Scientist: The target is a YpoC-like domain-containing protein from Bacillaceae: MSTEHEAWYDQWKAEKAQLIEYFNTKQYKETKPTMSTYTQLFITKLCELNKHDHSEINIKELDTLEYKPINIAERIQYVQDNLTQYHAFIQLDALYDELIKLYAKASILRGQLD
The starting binder is a nanobody, numbered sequentially along its chain: QVQLQESGGGLVQAGGSLRLSCAASGRTDITIGMGWFRQAPGKEREFVAAINLIDGITYDADSVKGRFAISRDNAKNTVYLQMNSLKPEDTAVYYCAAFRRITGLRNPEGVDYWGQGTQVTVSS

This is the structural model for those sequences.
């Protein structure tokens, strides 16, 4: 089983290299489209993991999900409020790593219920 | 693999309208953007319009701004290009494009999958 085989995770890793270059060269404004898009993609895939429609749940409600990173509502709010900040990028990267592990965990547990 | 099928091209008089469609199939779960490029005879393929499938934000080339509009129907994995107030200089083969990354969205080199193209001819 490969926790890194999910398409959305591979896409994040591919875009991350460009974000790192923008931060290293102080091109902070250039990070916003990617940071915004991938924050929304993260929320979409978190909700999908929990069989919820992302359009029907707000950020505060993310804390109620069965499979979620710890303190998810606070962490996502921080990223959304700081899209061009390096620390928001570090936080989003950590969230993606946690989400791919949660996908792997959910896959195992759900397969055992068959 | 993502497969793209364009439709809706044809011959139209200047000032007229056409609507192009592009249906995506296969691994559409990896696609975060779709759009249109065009290529006139003897010219390089140029960006026309794109839509970010994650947030719905659209992008237009300056040459078509106000005349062309991209939209989507995610239930059918289809994007549309509404082309109004057509001019002879809009004559080209129009290619549907799909993107796995938002970076480089306006650039042909950033396209991961291309359609076969559909001819649009605008007569004066």
């Amino acid at each position: 089983m490969s926790t890194e085989h999910e398409a959305w995770y591979d896409q994040w890793k591919a875009e991350k290299a460009q974000l790192i270059e923008y931060f290293n060269t102080k091109q902070y404004k250039e990070t916003k489209p990617t940071m915004s898009t991938y924050t929304q993609l993260f929320i979409t895939k978190l909700c999908e993991l929990n069989k919820h429609d992302h359009s029907e749940i707000n950020i505060k409600e993310l804390d109620t999900l069965e499979y979620k990173p710890i303190n998810i509502a606070e962490r996502i709010q921080y990223v959304q409020d700081n899209l061009t900040q390096y620390h928001a990028f570090i936080q989003l990267d950590a969230l993606y790593d946690e989400l791919i592990k949660l996908y792997a965990k959910a896959s195992i547990l759900r397969g055992q219920l068959d | 693999q993502v497969q793209l099928q364009e439709s809706g091209g044809g011959l139209v008089q200047a000032g007229g309208s056409l609507r192009l469609s592009c249906a995506a199939s296969g691994r559409t779960d990896i696609t975060i953007g779709m759009g249109w490029f065009r290529q006139a005879p003897g010219k390089e393929r140029e960006f026309v319009a794109a839509i970010n499938l994650i947030d719905g934000i659209t992008y237009d080339a300056d040459s078509v701004k106000g005349r062309f509009a991209i939209s989507r129907d995610n239930a059918k994995n289809t994007v549309y290009l509404q082309m109004n107030s057509l001019k002879p200089e809009d004559t080209a083969v129009y290619y549907c494009a799909a993107f796995r990354r938002i970076t480089g969205l306006r650039n042909p080199e950033g396209v991961d999958y291309w359609g076969q193209g559909t001819q649009v001819t605008v007569s004066s």
Where do they meet?

Colleague: At a mostly helical site that includes the target's Gln11, Glu15, Thr37, Tyr38 and Gln40. The binder's CDR1 reaches Gln11 and Tyr38, CDR2 meets Thr37 and Gln40, and CDR3 runs from Gln11 to Gln18. Every structure and outcome here is computed, not measured.

Scientist: What does T103S do in CDR3?

Colleague: It is predicted to boost binding, so this design becomes the parent sequence. Serine keeps threonine's hydrogen bond to the target's Glu15 but, a methyl group smaller, stops packing against Gln18. The binder's Ile32 also gains contact with the target's Thr37, which may contribute.

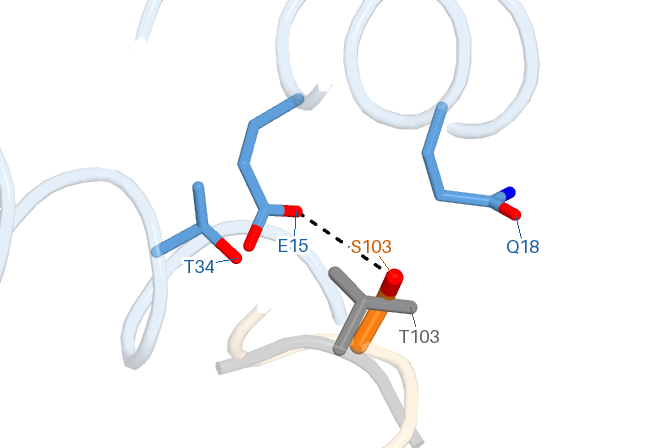
T103S near the target's Glu15, Gln18 and Thr34, with the old side chain gray, the new one orange and target residues blue. Only one of the repeated predictions is pictured each time, with dashes for its possible hydrogen bonds; the text follows the consensus of the predictions, so the two can differ.

Scientist: And N52Y, in CDR2?

Colleague: That is expected to reduce affinity sharply. The binder's Asn52 hydrogen-bonds to the target's Thr37, and with tyrosine no reliable binding arrangement emerges. The ring may be too bulky there.

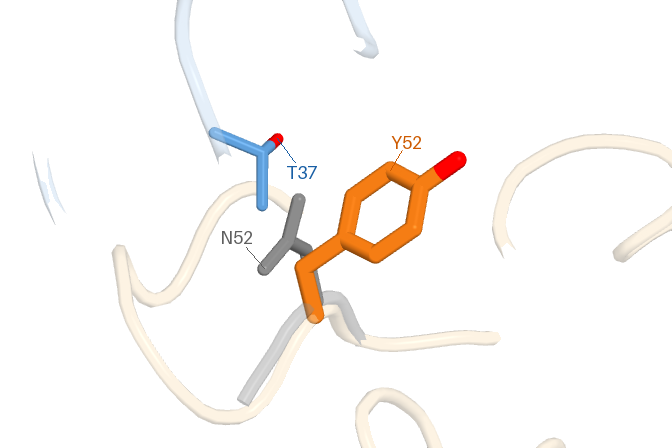
N52Y laid onto the parent's pose, beside the target's Thr37.

Scientist: What about I32M+I54Y, across CDR1 and CDR2?

Colleague: The pair is predicted to be very damaging. The binder's Ile32 rests against the target's Thr37 and Tyr38, and Ile54 against Thr37, Gln40 and Leu41. Replacing both compact, branched side chains leaves the complex uncertain, and neither mutation can be singled out.

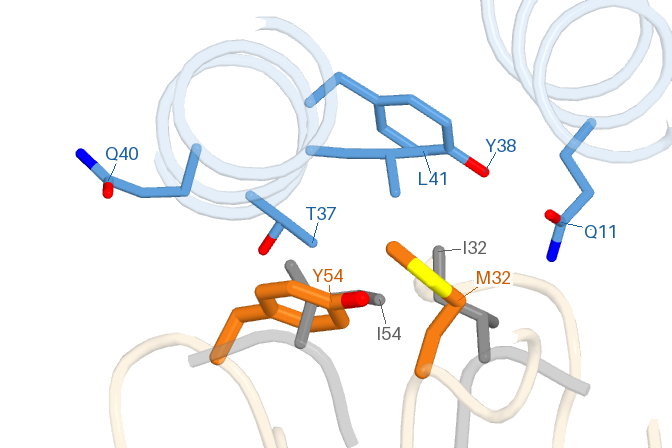
I32M+I54Y with the target's Gln11, Thr37, Tyr38, Gln40 and Leu41.

Scientist: How does I30F+N52Q fare?

Colleague: It is expected to hurt badly. In the parent sequence, Ile30's backbone hydrogen-bonds to the target's Gln11, and Asn52 bonds to Thr37. The variant has no dependable placement, so either the CDR1 ring or the longer amide could be responsible.

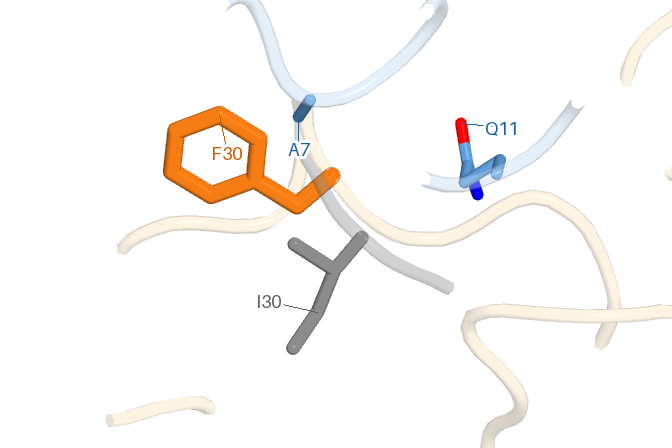
I30F near the target's Ala7 and Gln11.

Scientist: And I54F+D55N, both in CDR2?

Colleague: Together they are predicted to diminish binding greatly. The binder's Asp55 only grazes the target's Thr37 and Gln40, while Ile54 sits against both and Leu41. A rigid ring might disturb that fit, but the modelled complex is too uncertain to say.

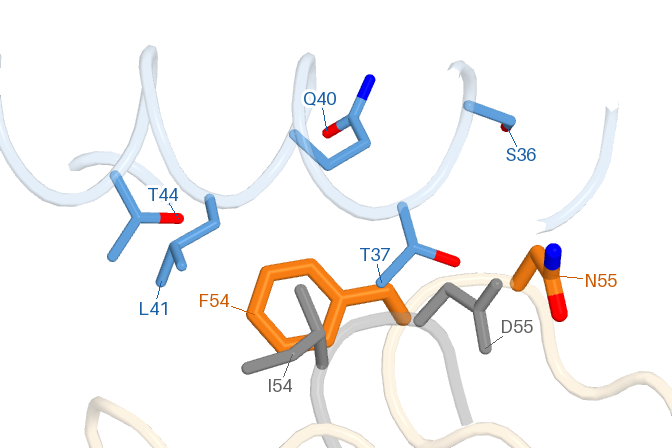
I54F+D55N with the target's Ser36, Thr37, Gln40, Leu41 and Thr44.

Scientist: What happens with N52G?

Colleague: Glycine is expected to reduce affinity. The side chain's hydrogen bond to the target's Thr37 disappears, as does the binder's Ile54 packing there. The binder's Asp55 picks up a bond to Thr37, and Ser103 meets the target's Gln18, apparently without compensating.

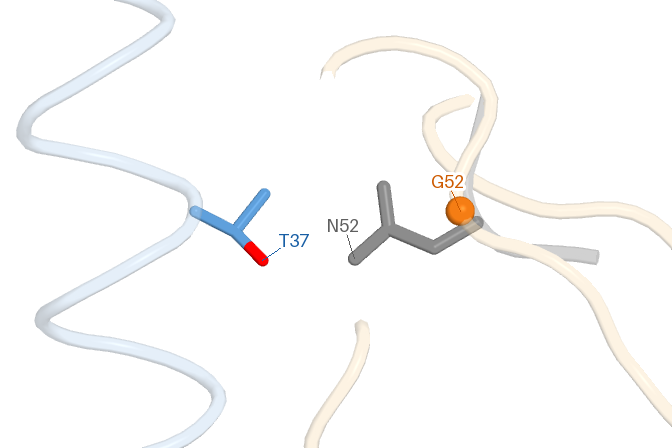
N52G beside the target's Thr37.

Scientist: Back in CDR3, what about S103R?

Colleague: It is predicted to be damaging. Arginine might seem a natural partner for the target's Glu15, but it loses serine's hydrogen bond and lies against Gln18 instead. That loss probably outweighs a new contact between the binder's Ile102 and the target's Thr34.

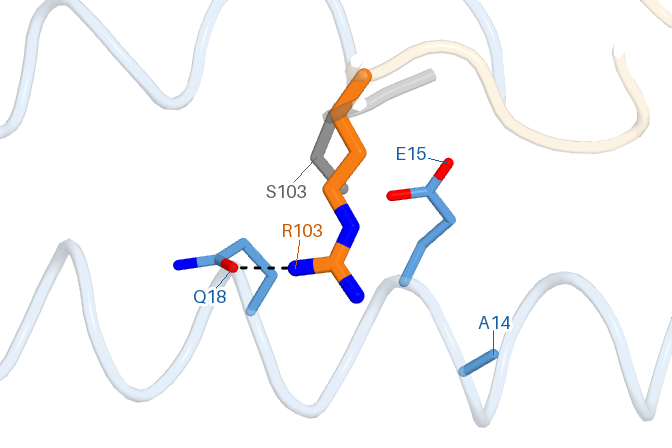
S103R near the target's Ala14, Glu15 and Gln18.

Scientist: And S103H?

Colleague: Histidine is predicted to be tolerated, with essentially no change, so the parent sequence keeps serine. It preserves the bond to the target's Glu15 and adds packing on Gln18. That suggests the bond matters more than the packing.

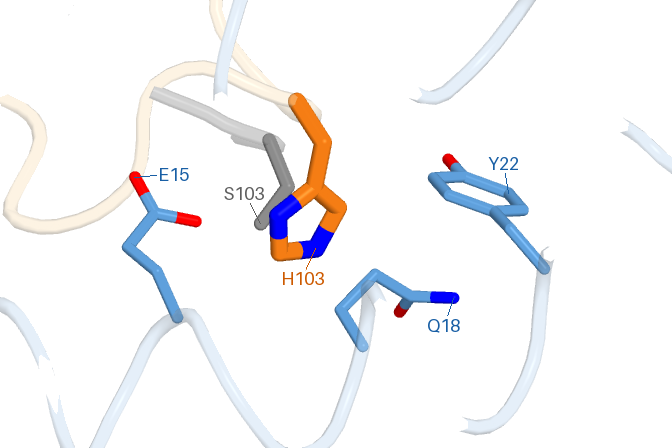
S103H near the target's Glu15, Gln18 and Tyr22.

Scientist: What does R101E do in the same loop?

Colleague: Expect it to hurt severely, the predictions say. The binder's Arg101 lies against the target's Glu15, and glutamate yields no credible complex. Putting two negative charges together is a likely cause.

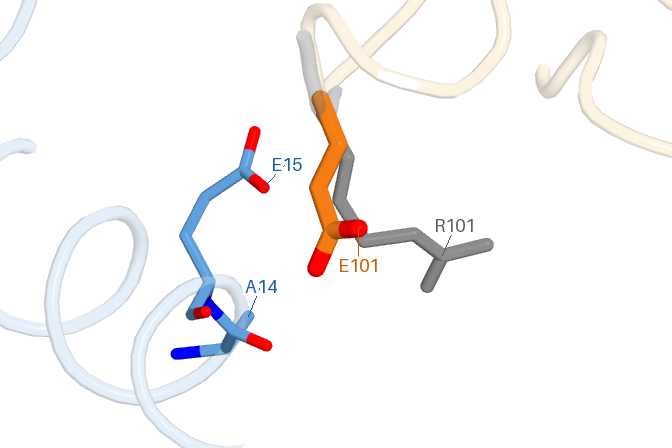
R101E laid onto the parent's pose, near the target's Ala14 and Glu15.

Scientist: How about D55S+S103P?

Colleague: This design is predicted to diminish binding steeply, and its placement is unresolved. Proline cannot donate the hydrogen bond that Ser103 offers the target's Glu15, and it constrains the backbone. Asp55's faint contact with the target's Thr37 and Gln40 is altered too, so the cause stays open.

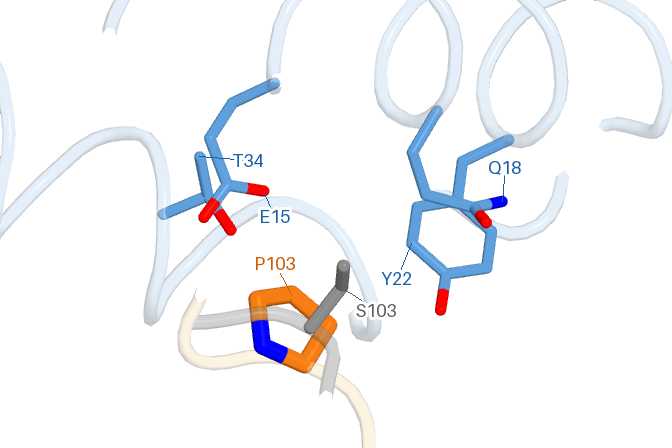
S103P laid onto the parent's pose, with the target's Glu15, Gln18, Tyr22 and Thr34.

Scientist: What about D29F+I32L in CDR1?

Colleague: The combination is expected to enhance affinity and becomes the parent sequence. Asp29 merely brushes the target's Ala7 and Gln11, whereas Phe29 packs against Thr3, Glu4 and Ala7. Leu32 shifts from the target's Thr37 and Tyr38 toward Gln11. The binder's Arg27 now contacts the target's Met1 and hydrogen-bonds to Ser2's backbone. Wider coverage of the N-terminus plausibly helps, though the credit belongs to the pair.

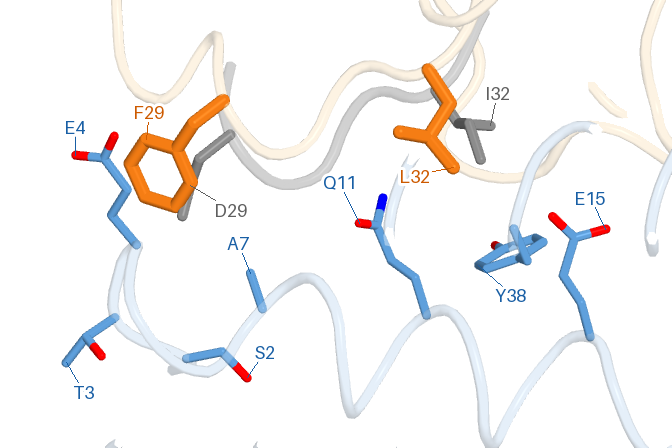
D29F+I32L with the target's Ser2, Thr3, Glu4, Ala7, Gln11, Glu15 and Tyr38.

Scientist: And D55N alone?

Colleague: It is predicted to be advantageous and joins the parent sequence. A neutral amide replaces a similarly shaped acid, and its light contact moves from the target's Thr37 and Gln40 to Ser36 and Thr37, which hardly explains the gain. This points to Phe54 as the trouble in I54F+D55N, although the background differs.

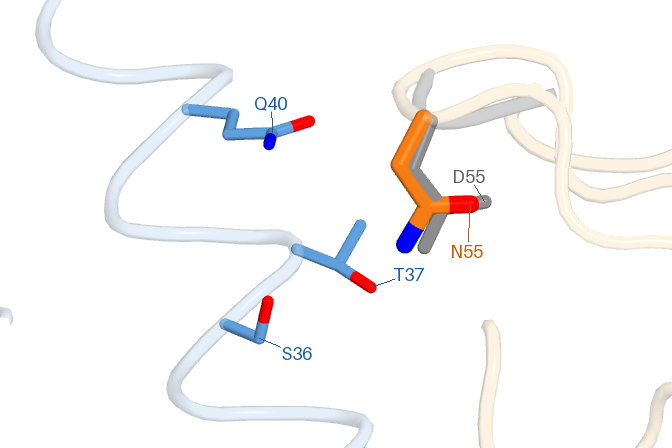
D55N near the target's Ser36, Thr37 and Gln40.

Scientist: What comes of N52R+I102V?

Colleague: A large loss: the pair is expected to reduce affinity, with no trustworthy arrangement. The binder's Asn52 and Ile102 both meet the target's Thr37, and Ile102's backbone bonds to Glu15. Arginine could crowd that spot, or valine underfill it.

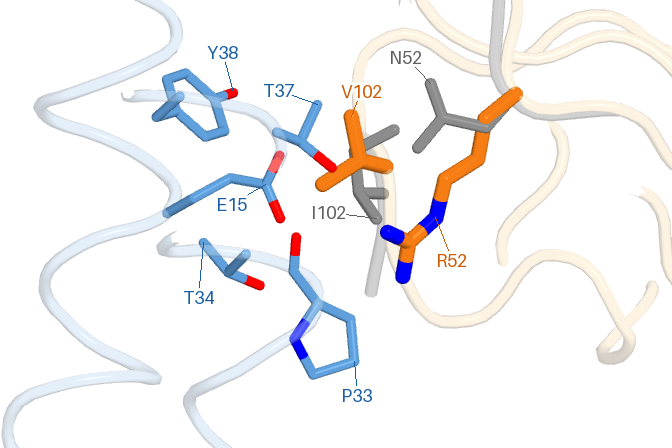
N52R+I102V laid onto the parent's pose, with the target's Glu15, Pro33, Thr34, Thr37 and Tyr38.

Scientist: And N52D+I57S in CDR2?

Colleague: These are expected to hurt. Asp52 keeps the bond to the target's Thr37 and packs against it, while neither residue at binder position 57 makes lasting contact. The binder's Ile30 and Ile102 gain the target's Trp8 and Pro33, respectively, but Arg27 and Phe29 lose their hold on Met1, Ser2 and Thr3. That distant loss may matter, though either mutation could cause it.

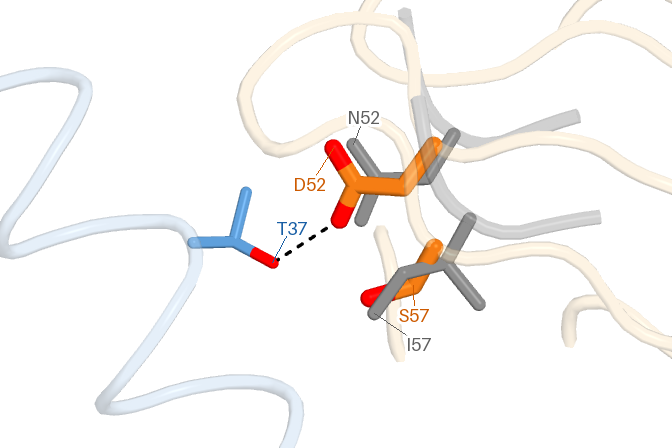
N52D+I57S beside the target's Thr37.

Scientist: What about N55S?

Colleague: Serine is predicted to be highly damaging. It skims the target's Gln40 rather than Ser36 and Thr37, and the binder's Ile54 loses the target's Leu41. Since serine is also neutral, removing charge cannot be asparagine's whole advantage. It may support the loop's shape.

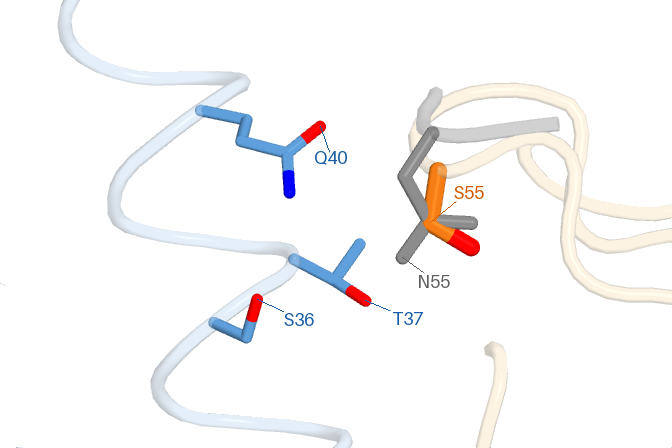
N55S near the target's Ser36, Thr37 and Gln40.

Scientist: And R100N in CDR3?

Colleague: It is predicted to diminish binding, although the backbone bond to the target's Gln11 survives. The binder's Phe29 and Ile30 gain the target's Gln11 and Trp8, respectively, but the contacts with Met1, Ser2 and Thr3 again vanish. Arginine may help position CDR1 indirectly.

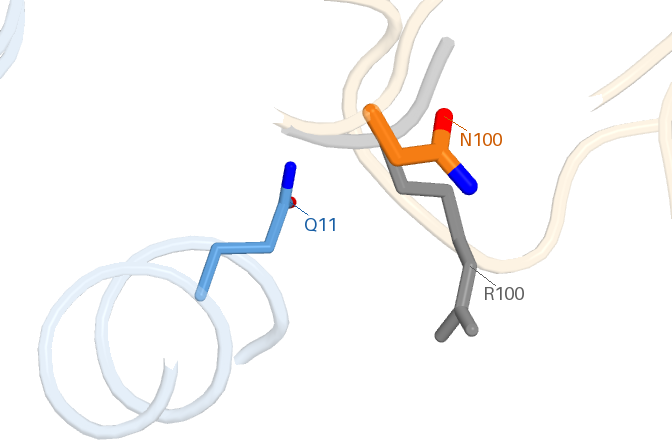
R100N beside the target's Gln11.

Scientist: Which design comes out best overall?

Colleague: The one carrying D29F+I32L+D55N+T103S. It is predicted to bind far better than the start, with moderate confidence in the modelled interface. Its sequence is: QVQLQESGGGLVQAGGSLRLSCAASGRTFITLGMGWFRQAPGKEREFVAAINLINGITYDADSVKGRFAISRDNAKNTVYLQMNSLKPEDTAVYYCAAFRRISGLRNPEGVDYWGQGTQVTVSS

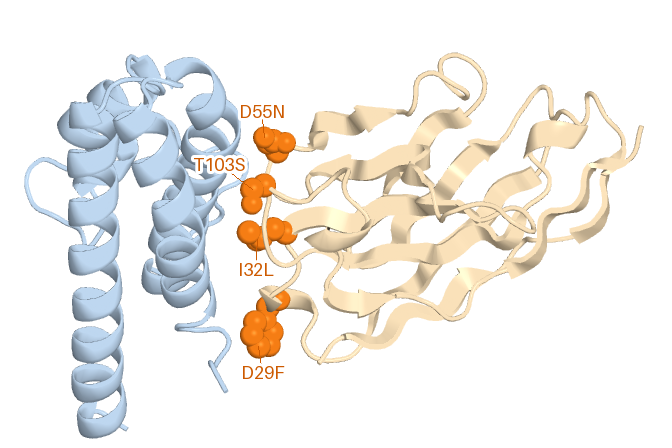
The final complex, with the target pale blue, the binder pale orange and side chains that differ from the start as orange spheres.

Scientist: So what does this target want from a binder?

Colleague: The predictions favor hydrogen bonds to its Gln11 from the backbones of binder Ile30 and Arg100, to its Glu15 from Ile102's backbone and serine or histidine at 103, and to its Thr37 from Asn52. Around these, they favor branched, nonpolar Ile54 against the target's Thr37, Gln40 and Leu41, asparagine at binder position 55, and arginine at 100 and 101. In CDR1, they favor Phe29 paired with Leu32, which ends up against the target's Gln11 and Tyr38, while Phe29 and Arg27 cover its N-terminus.

They disfavor binder glutamate at 101, arginine at 103, serine at 55, asparagine at 100, and tyrosine or glycine at 52. Aromatic rings at 30 or 54 and proline at 103 also look risky, though those appear only alongside other mutations.